Interviewer: The target is MazF, a toxin from Lactobacillaceae, and the site spans several strands and neighbouring loops. The binder is an antibody Fv, with its heavy chain (HC) and light chain (LC) each numbered sequentially.

The target sequence is: MQQDIFSKGSIIKFSFDPTVGHEQAGYRPAVVVSNEDFQRYTTLVRVMPISNRENLFPLHIPLDGRTKTTGSIFTEQMKTIDPIGRHAKYVENCPMDKVDLANEMLAESIE

The starting Fv is: VH: EVQLVESGGGLVQPGGSLKLSCAASGFSFSSYDMNWVRQAPGKGLEWVARIYDEVYDYDTYYADSVKDRFTISRDDSKNTAYLQMNNLKTEDTAVYYCARISTTPKDNGEYWGQGTLVTVSS VL: QTVVTQEPSLTVSPGGTVTLTCGSSTGAVTTSNRPNWVQQKPGQAPRGLIGSTNNRVSGTPARFSGSLLGGKAALTLSGVQPEDEAEYYCLLFINGLSVFGGGTKLTVL

The predicted pose of the binder on its target:
Amino acid sequence: MQQDIFSKGSIIKFSFDPTVGHEQAGYRPAVVVSNEDFQRYTTLVRVMPISNRENLFPLHIPLDGRTKTTGSIFTEQMKTIDPIGRHAKYVENCPMDKVDLANEMLAESIE
Amino acid sequence: EVQLVESGGGLVQPGGSLKLSCAASGFSFSSYDMNWVRQAPGKGLEWVARIYDEVYDYDTYYADSVKDRFTISRDDSKNTAYLQMNNLKTEDTAVYYCARISTTPKDNGEYWGQGTLVTVSS
Amino acid sequence: QTVVTQEPSLTVSPGGTVTLTCGSSTGAVTTSNRPNWVQQKPGQAPRGLIGSTNNRVSGTPARFSGSLLGGKAALTLSGVQPEDEAEYYCLLFINGLSVFGGGTKLTVL
């Protein structure tokens, strides 16, 4: 059954393609960092990709044993997507401390 | 009662191939990751491969020692995991176990089969 | 090359307390490494004891506990019984892979 609303903290998978340059590409997990009201109002979600790349970068937040999904949240690569149009698949919930840190890092990049 | 039963082991010459099976019962197989672990005679345990469930798109991971030679797979309709082993070497000689390994705080189930012996010898 | 290190052998008296440790060459062991402990007796298949650092799997006696201690995973046996004589392996999750330690042979005498 297709999920229509993706709560903040949902880890979802979809194809990021097409992409260019250093953008995260392919079918991979991402964490929803936008709230449900954003999606209800816009029909979109804001996500940050999750990747196992071995790049130690200050804006990457490593996941831990509370999830089966592995890798780090790439906070510098937030993307706004249509989750229905991309056929996003719900996987599991990311712990909220990780999501809150991701949003804090995003907010600091704008200040 | 949870059971994991490996089969398909035997004697094979170097360079040969074998396919191991792990038949599972007593739990919802399609909801869990599966692992192969081996133990060479008189040696410790060595993790070989892992395959995630369908929610995680059946993602696979391999130990460096077997990468590009071994392929883990599963058929959820048959409750069975597999290990295809190609280009076998004498150092692959071991008892091969399949296991459902507990990896998260919410999973208190961990189960191991009795193993199947693979001997790679000229 | 990632190495997971355990004490090769330890001895404990019946009723005593012993702690086995599991360290990683990549750095301090954390919950991200999902430490898992298995027991193996001679001629037998491995038996799971502890998953995800401290989660006692079904059938594990209460005398077994898992923790993190001094940057290593730890398995503590309190009130050791003669049947606890076995080899104990830790398994760590590192960069998407799993790596066993070399095992600790526990002697109860």

How are variants judged?

Designer: Structures and binding outcomes alike are computed, not measured. Each variant is compared with the baseline, the best design so far. Residues marked HC or LC are the antibody's, and the rest are the target's.

Interviewer: Take LC Ser32Lys + LC Arg34Leu, in CDR-L1. The serine grazes Leu63, Asp64 and Gly65, while the arginine hydrogen-bonds to the Asp64 and Thr67 backbones and rests against Gly65. Is predicted binding stronger or weaker?

Designer: Weaker, so both edits are dropped. No reliable bound structure emerges. Leucine cannot replace the arginine's hydrogen bonds, which may matter, but either edit could be responsible.

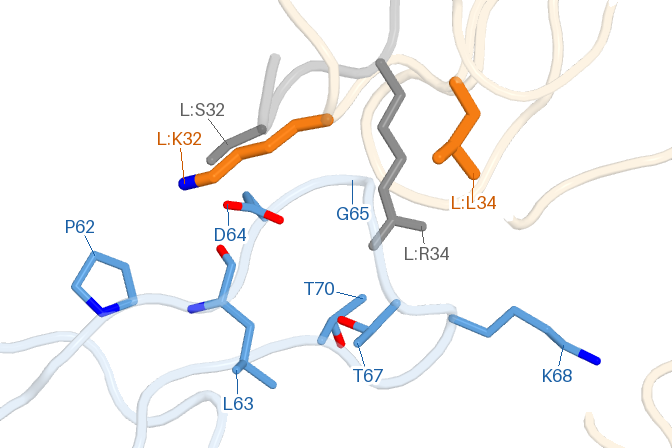
LC Ser32Lys + LC Arg34Leu near Leu63, Asp64, Gly65 and Thr67, with old side chains gray, new ones orange and target residues blue. The close-ups each come from a single predicted structure, whose polar contacts are dashed; the text counts only contacts that most of the models share.

Interviewer: HC Glu110Asp + LC Ile94Val shortens a side chain in each CDR3, neither in steady contact with MazF. What is the expected outcome?

Designer: Likely improved binding, and this becomes the baseline. Neither new residue makes steady contact, but hydrogen bonds appear elsewhere: HC Tyr52 to the Lys68 backbone, the LC Thr31 backbone to the Gly65 backbone, and the LC Gly96 backbone to Asn52. The loops may settle differently, though neither edit can be credited alone.

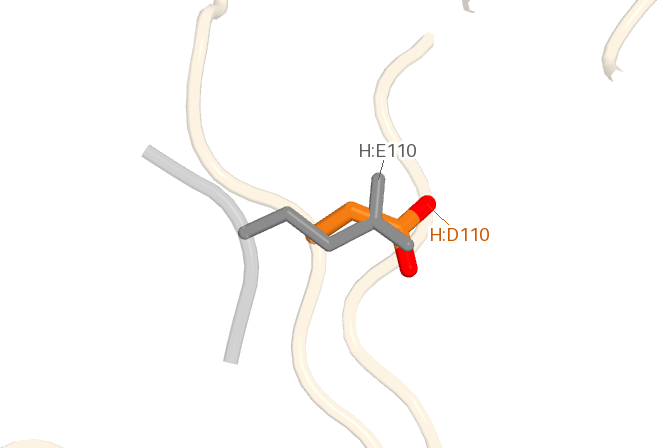
HC Glu110Asp, with no target residue near enough to draw.

Interviewer: In CDR-H2, HC Asp57 forms salt bridges with Lys13 and Lys89, and both touches and hydrogen-bonds to Tyr27. Is HC Asp57Trp a predicted upgrade or downgrade?

Designer: A downgrade, so the aspartate stays. The variant cannot be placed confidently on MazF. A bulky, neutral ring probably makes a poor substitute for a negative charge between two lysines.

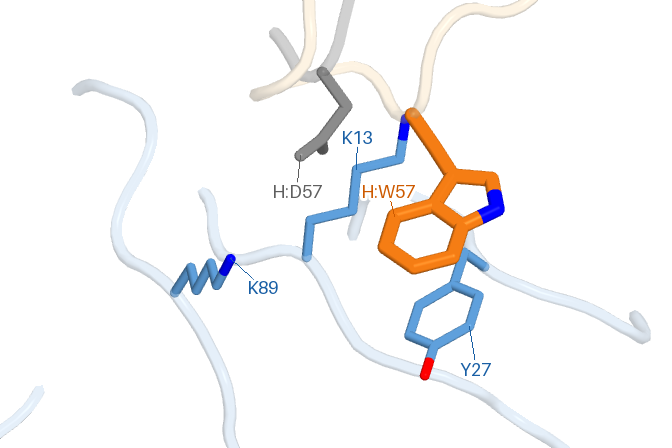
HC Asp57Trp beside Lys13, Tyr27 and Lys89.

Interviewer: HC Asp53, in the same loop, forms a salt bridge with Lys68. Is HC Asp53Gln expected to hold on as well as the baseline?

Designer: No, far less well, and it is discarded. Its bound position is uncertain. Glutamine is longer and uncharged, so the likely cost is the pairing with Lys68, even with HC Asp33 still available to that lysine.

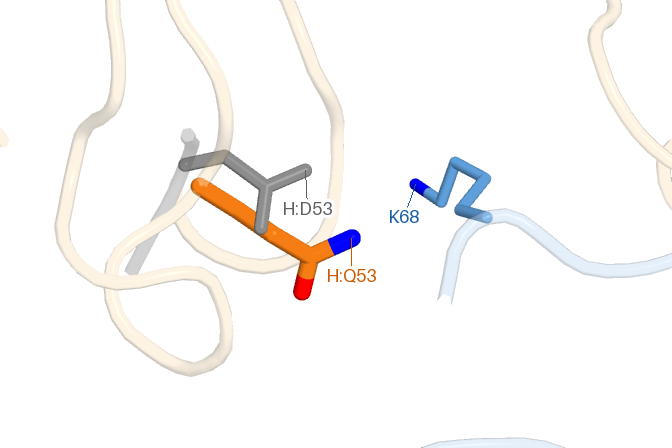
HC Asp53Gln beside Lys68.

Interviewer: HC Tyr56 lies against Lys68, Val91 and Glu92 and hydrogen-bonds to Glu92, while HC Asp59 forms a salt bridge with Lys13. Would HC Tyr56Val + HC Asp59Ser mature affinity?

Designer: No, it sharply erodes predicted affinity, and the baseline stands. There is no dependable pose to inspect. Valine lacks the tyrosine's reach and hydroxyl, and serine lacks the aspartate's charge. Either loss, or both, could explain the result.

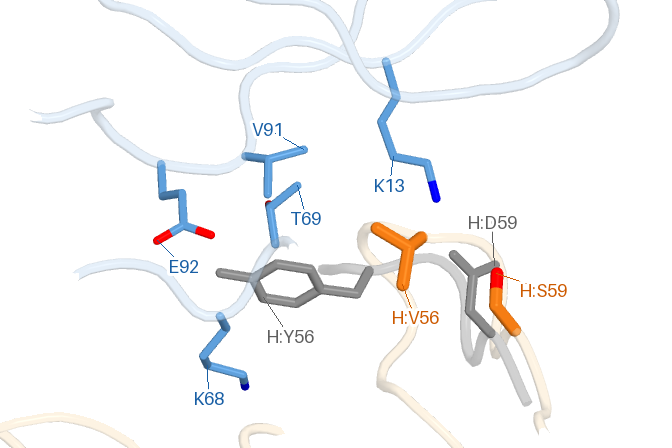
HC Tyr56Val + HC Asp59Ser laid onto the earlier design's pose, near Lys13, Lys68, Val91 and Glu92.

Interviewer: HC Asp57Asn changes the aspartate that meets Lys13, Lys89 and Tyr27 to its amide. Stronger or weaker in the prediction?

Designer: Weaker, so it is set aside. Its contacts cannot be assigned reliably. Asparagine keeps roughly the same shape, so together with the tryptophan result, this suggests that the negative charge is what matters here.

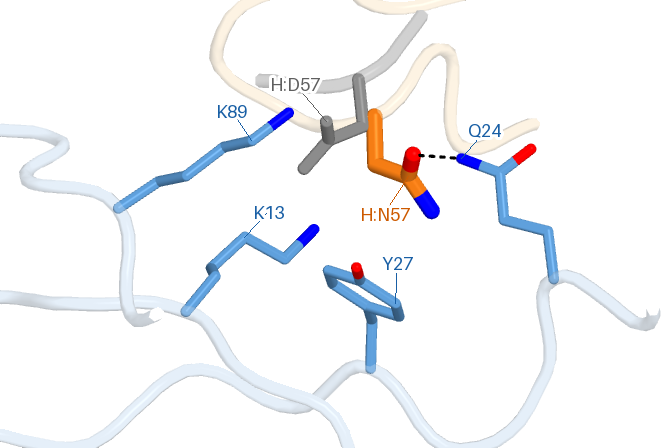
HC Asp57Asn among Lys13, Gln24, Tyr27 and Lys89.

Interviewer: LC Phe93, in CDR-L3, only brushes Thr70. How is LC Phe93Thr expected to compare with the baseline?

Designer: Likely improved, and it is carried forward. Threonine also just brushes Thr70, and LC Arg34 loses a hydrogen bond to the Lys68 backbone. These contacts do not explain the gain.

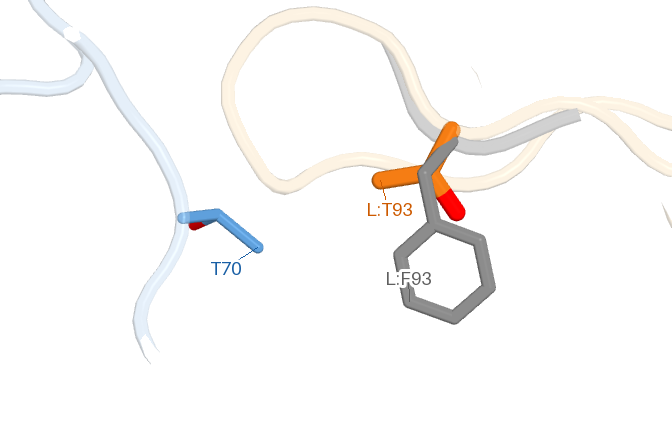
LC Phe93Thr beside Thr70.

Interviewer: HC Thr104, in CDR-H3, leans on Lys68. LC Ser32 now hydrogen-bonds to the Leu63 backbone and touches Asp64. For modelled binding, is HC Thr104Ser + LC Ser32Trp an upgrade or a downgrade?

Designer: A large downgrade, and neither edit is kept. The complex has no trustworthy arrangement. Tryptophan may crowd the target loop, and serine removes a methyl group from the residue against Lys68, but their effects cannot be separated.

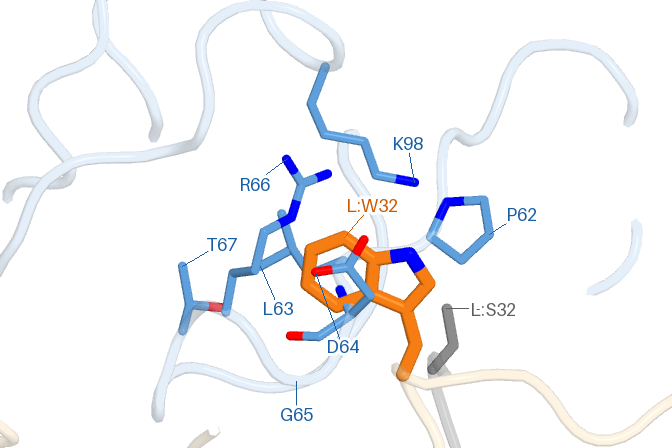
LC Ser32Trp laid onto the earlier design's pose, near Pro62, Leu63, Asp64 and Gly65.

Interviewer: HC Pro105, in CDR-H3, sits against Gly65. Is HC Pro105Ile predicted to hold the target as well as before?

Designer: Yes, and far better, making it the new baseline. Isoleucine contacts both Gly65 and Arg66, and its backbone hydrogen-bonds to that of Gly65. Elsewhere, LC Arg34 gains a hydrogen bond to Thr67, while LC Thr31 loses its bond to Gly65. Proline has no backbone NH to donate, so the gain plausibly comes from freeing that group and adding nonpolar contact.

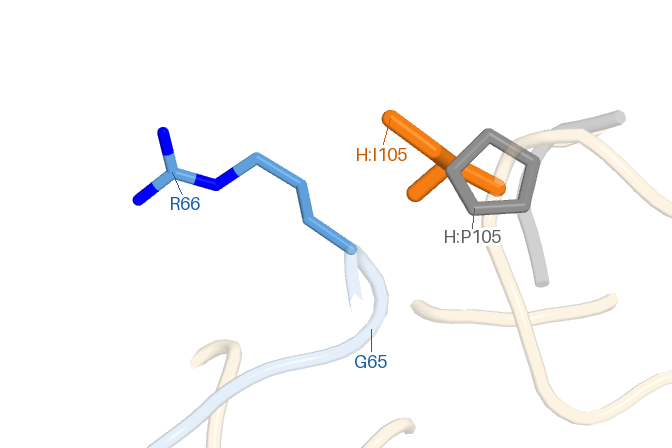
HC Pro105Ile beside Gly65 and Arg66.

Interviewer: LC Asn95, in CDR-L3, touches Glu54 and hydrogen-bonds to it. Would LC Asn95Tyr count as affinity-maturing?

Designer: No, predicted affinity stays about flat, and asparagine remains. Tyrosine still lies against Glu54 but loses the hydrogen bond. Perhaps that bond is worth little, or the ring's contact compensates.

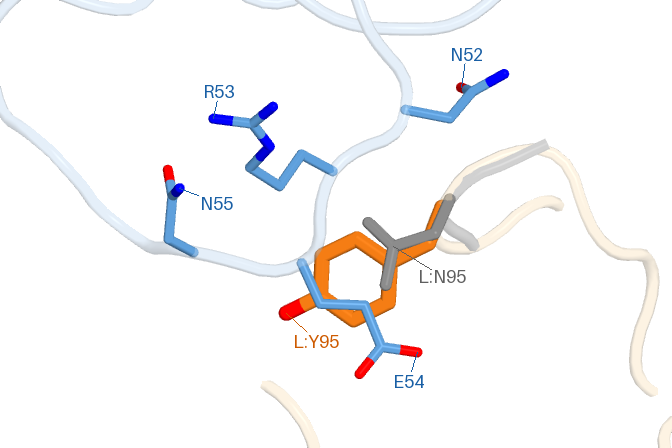
LC Asn95Tyr near Asn52, Arg53, Glu54 and Asn55.

Interviewer: LC Arg34 now hydrogen-bonds to the backbones of Asp64, Thr67 and Thr69 and to the Thr67 side chain, while resting against Asp64 and Gly65. Does LC Arg34His make computed binding stronger or weaker?

Designer: Much weaker, so arginine stays. Histidine keeps only the Gly65 contact. HC Thr103, LC Thr31 and LC Ser32 gain contacts, but HC Tyr52 and HC Tyr56 lose some. Histidine is probably too short, with too few donors, to engage the loop's carbonyls as arginine does. That also fits the earlier variant containing leucine here.

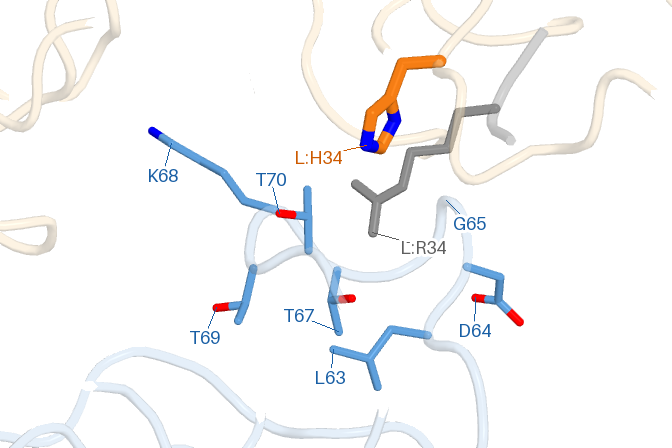
LC Arg34His beside Asp64, Gly65, Thr67 and Thr69.

Interviewer: LC Thr26, in CDR-L1, has no consistent target contact. What is expected of LC Thr26Val?

Designer: Likely comparable binding, and the baseline is unchanged. Valine only grazes Leu56, so this position seems too peripheral for the swap to matter.

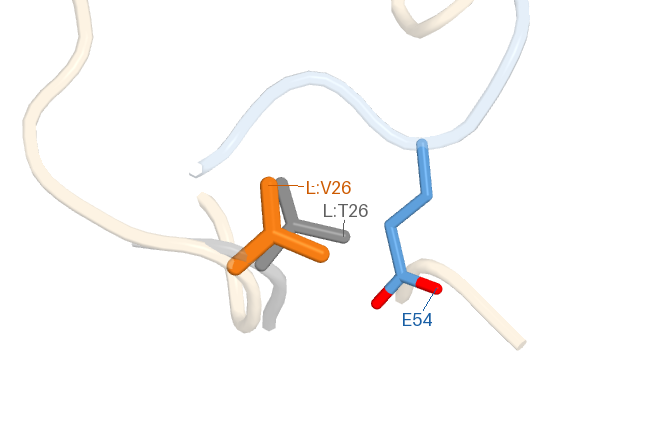
LC Thr26Val with Glu54 of the target.

Interviewer: LC Ser32 currently touches Pro62 and hydrogen-bonds to the Leu63 backbone. Is LC Ser32Asn a predicted upgrade or downgrade?

Designer: A downgrade, so serine is retained. Asparagine keeps the Pro62 contact but loses the hydrogen bond. A small hydroxyl side chain probably fits best this close to the backbone. The lysine and tryptophan variants agree, although each carries another edit.

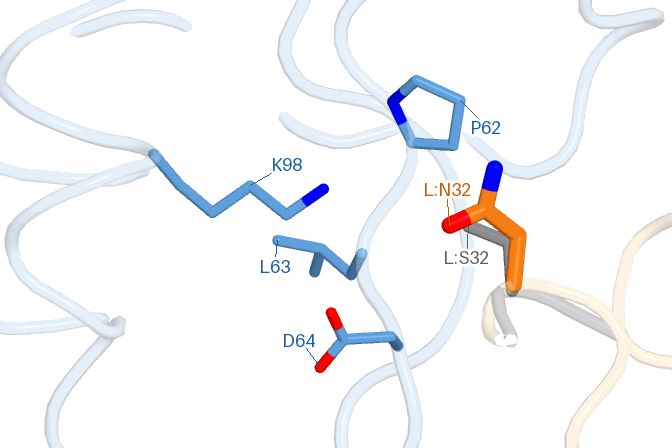
LC Ser32Asn near Pro62, Leu63, Asp64 and Lys98.

Interviewer: HC Tyr52, in CDR-H2, lies along Lys68 and hydrogen-bonds to its backbone. Is HC Tyr52Phe expected to hold on as well?

Designer: Yes, about as well, though it is not adopted. Phenylalanine keeps the contact without the hydrogen bond, suggesting that the ring matters more than the hydroxyl.

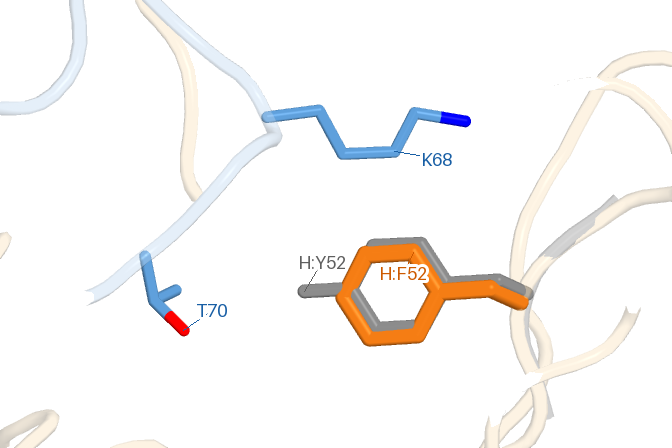
HC Tyr52Phe beside Lys68 and Thr70.

Interviewer: Which design is best overall?

Designer: The one carrying HC Pro105Ile + HC Glu110Asp + LC Phe93Thr + LC Ile94Val. Its predicted binding is far better than the starting design's, and its interface is modelled with confidence.

Its sequence is: VH: EVQLVESGGGLVQPGGSLKLSCAASGFSFSSYDMNWVRQAPGKGLEWVARIYDEVYDYDTYYADSVKDRFTISRDDSKNTAYLQMNNLKTEDTAVYYCARISTTIKDNGDYWGQGTLVTVSS VL: QTVVTQEPSLTVSPGGTVTLTCGSSTGAVTTSNRPNWVQQKPGQAPRGLIGSTNNRVSGTPARFSGSLLGGKAALTLSGVQPEDEAEYYCLLTVNGLSVFGGGTKLTVL

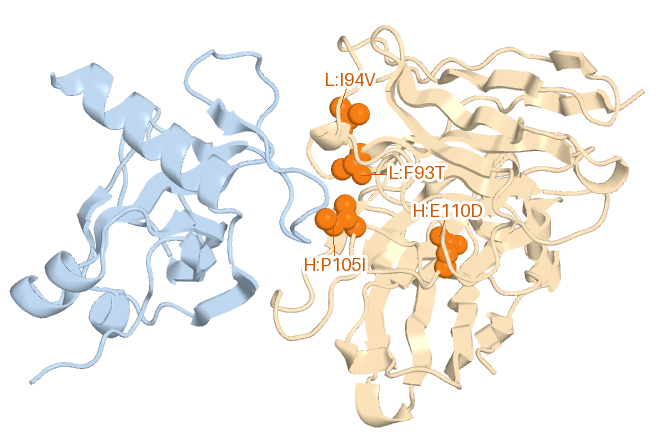
The whole final complex, with the target pale blue, the binder pale orange and side chains that differ from the start as orange spheres.

Interviewer: What does this target want from a binder?

Designer: The predictions favor acidic side chains facing its lysines: HC Asp33 and HC Asp53 at Lys68, HC Asp57 between Lys13 and Lys89, and HC Asp59 at Lys13. Single edits support this directly for HC Asp53 and HC Asp57. Alongside them, either tyrosine or phenylalanine serves at HC position 52, and HC Tyr56 seems worth keeping, though that evidence comes from paired edits.

Along the Leu63 to Thr69 loop, they favor partners for the target's backbone: a small LC Ser32, the long, donor-rich LC Arg34, and HC Ile105 with its free backbone NH. They also favor smaller side chains at LC position 93 and, as a pair, at HC 110 and LC 94, for less obvious reasons.

They argue against neutralizing those CDR-H2 aspartates, enlarging LC Ser32 or shortening LC Arg34.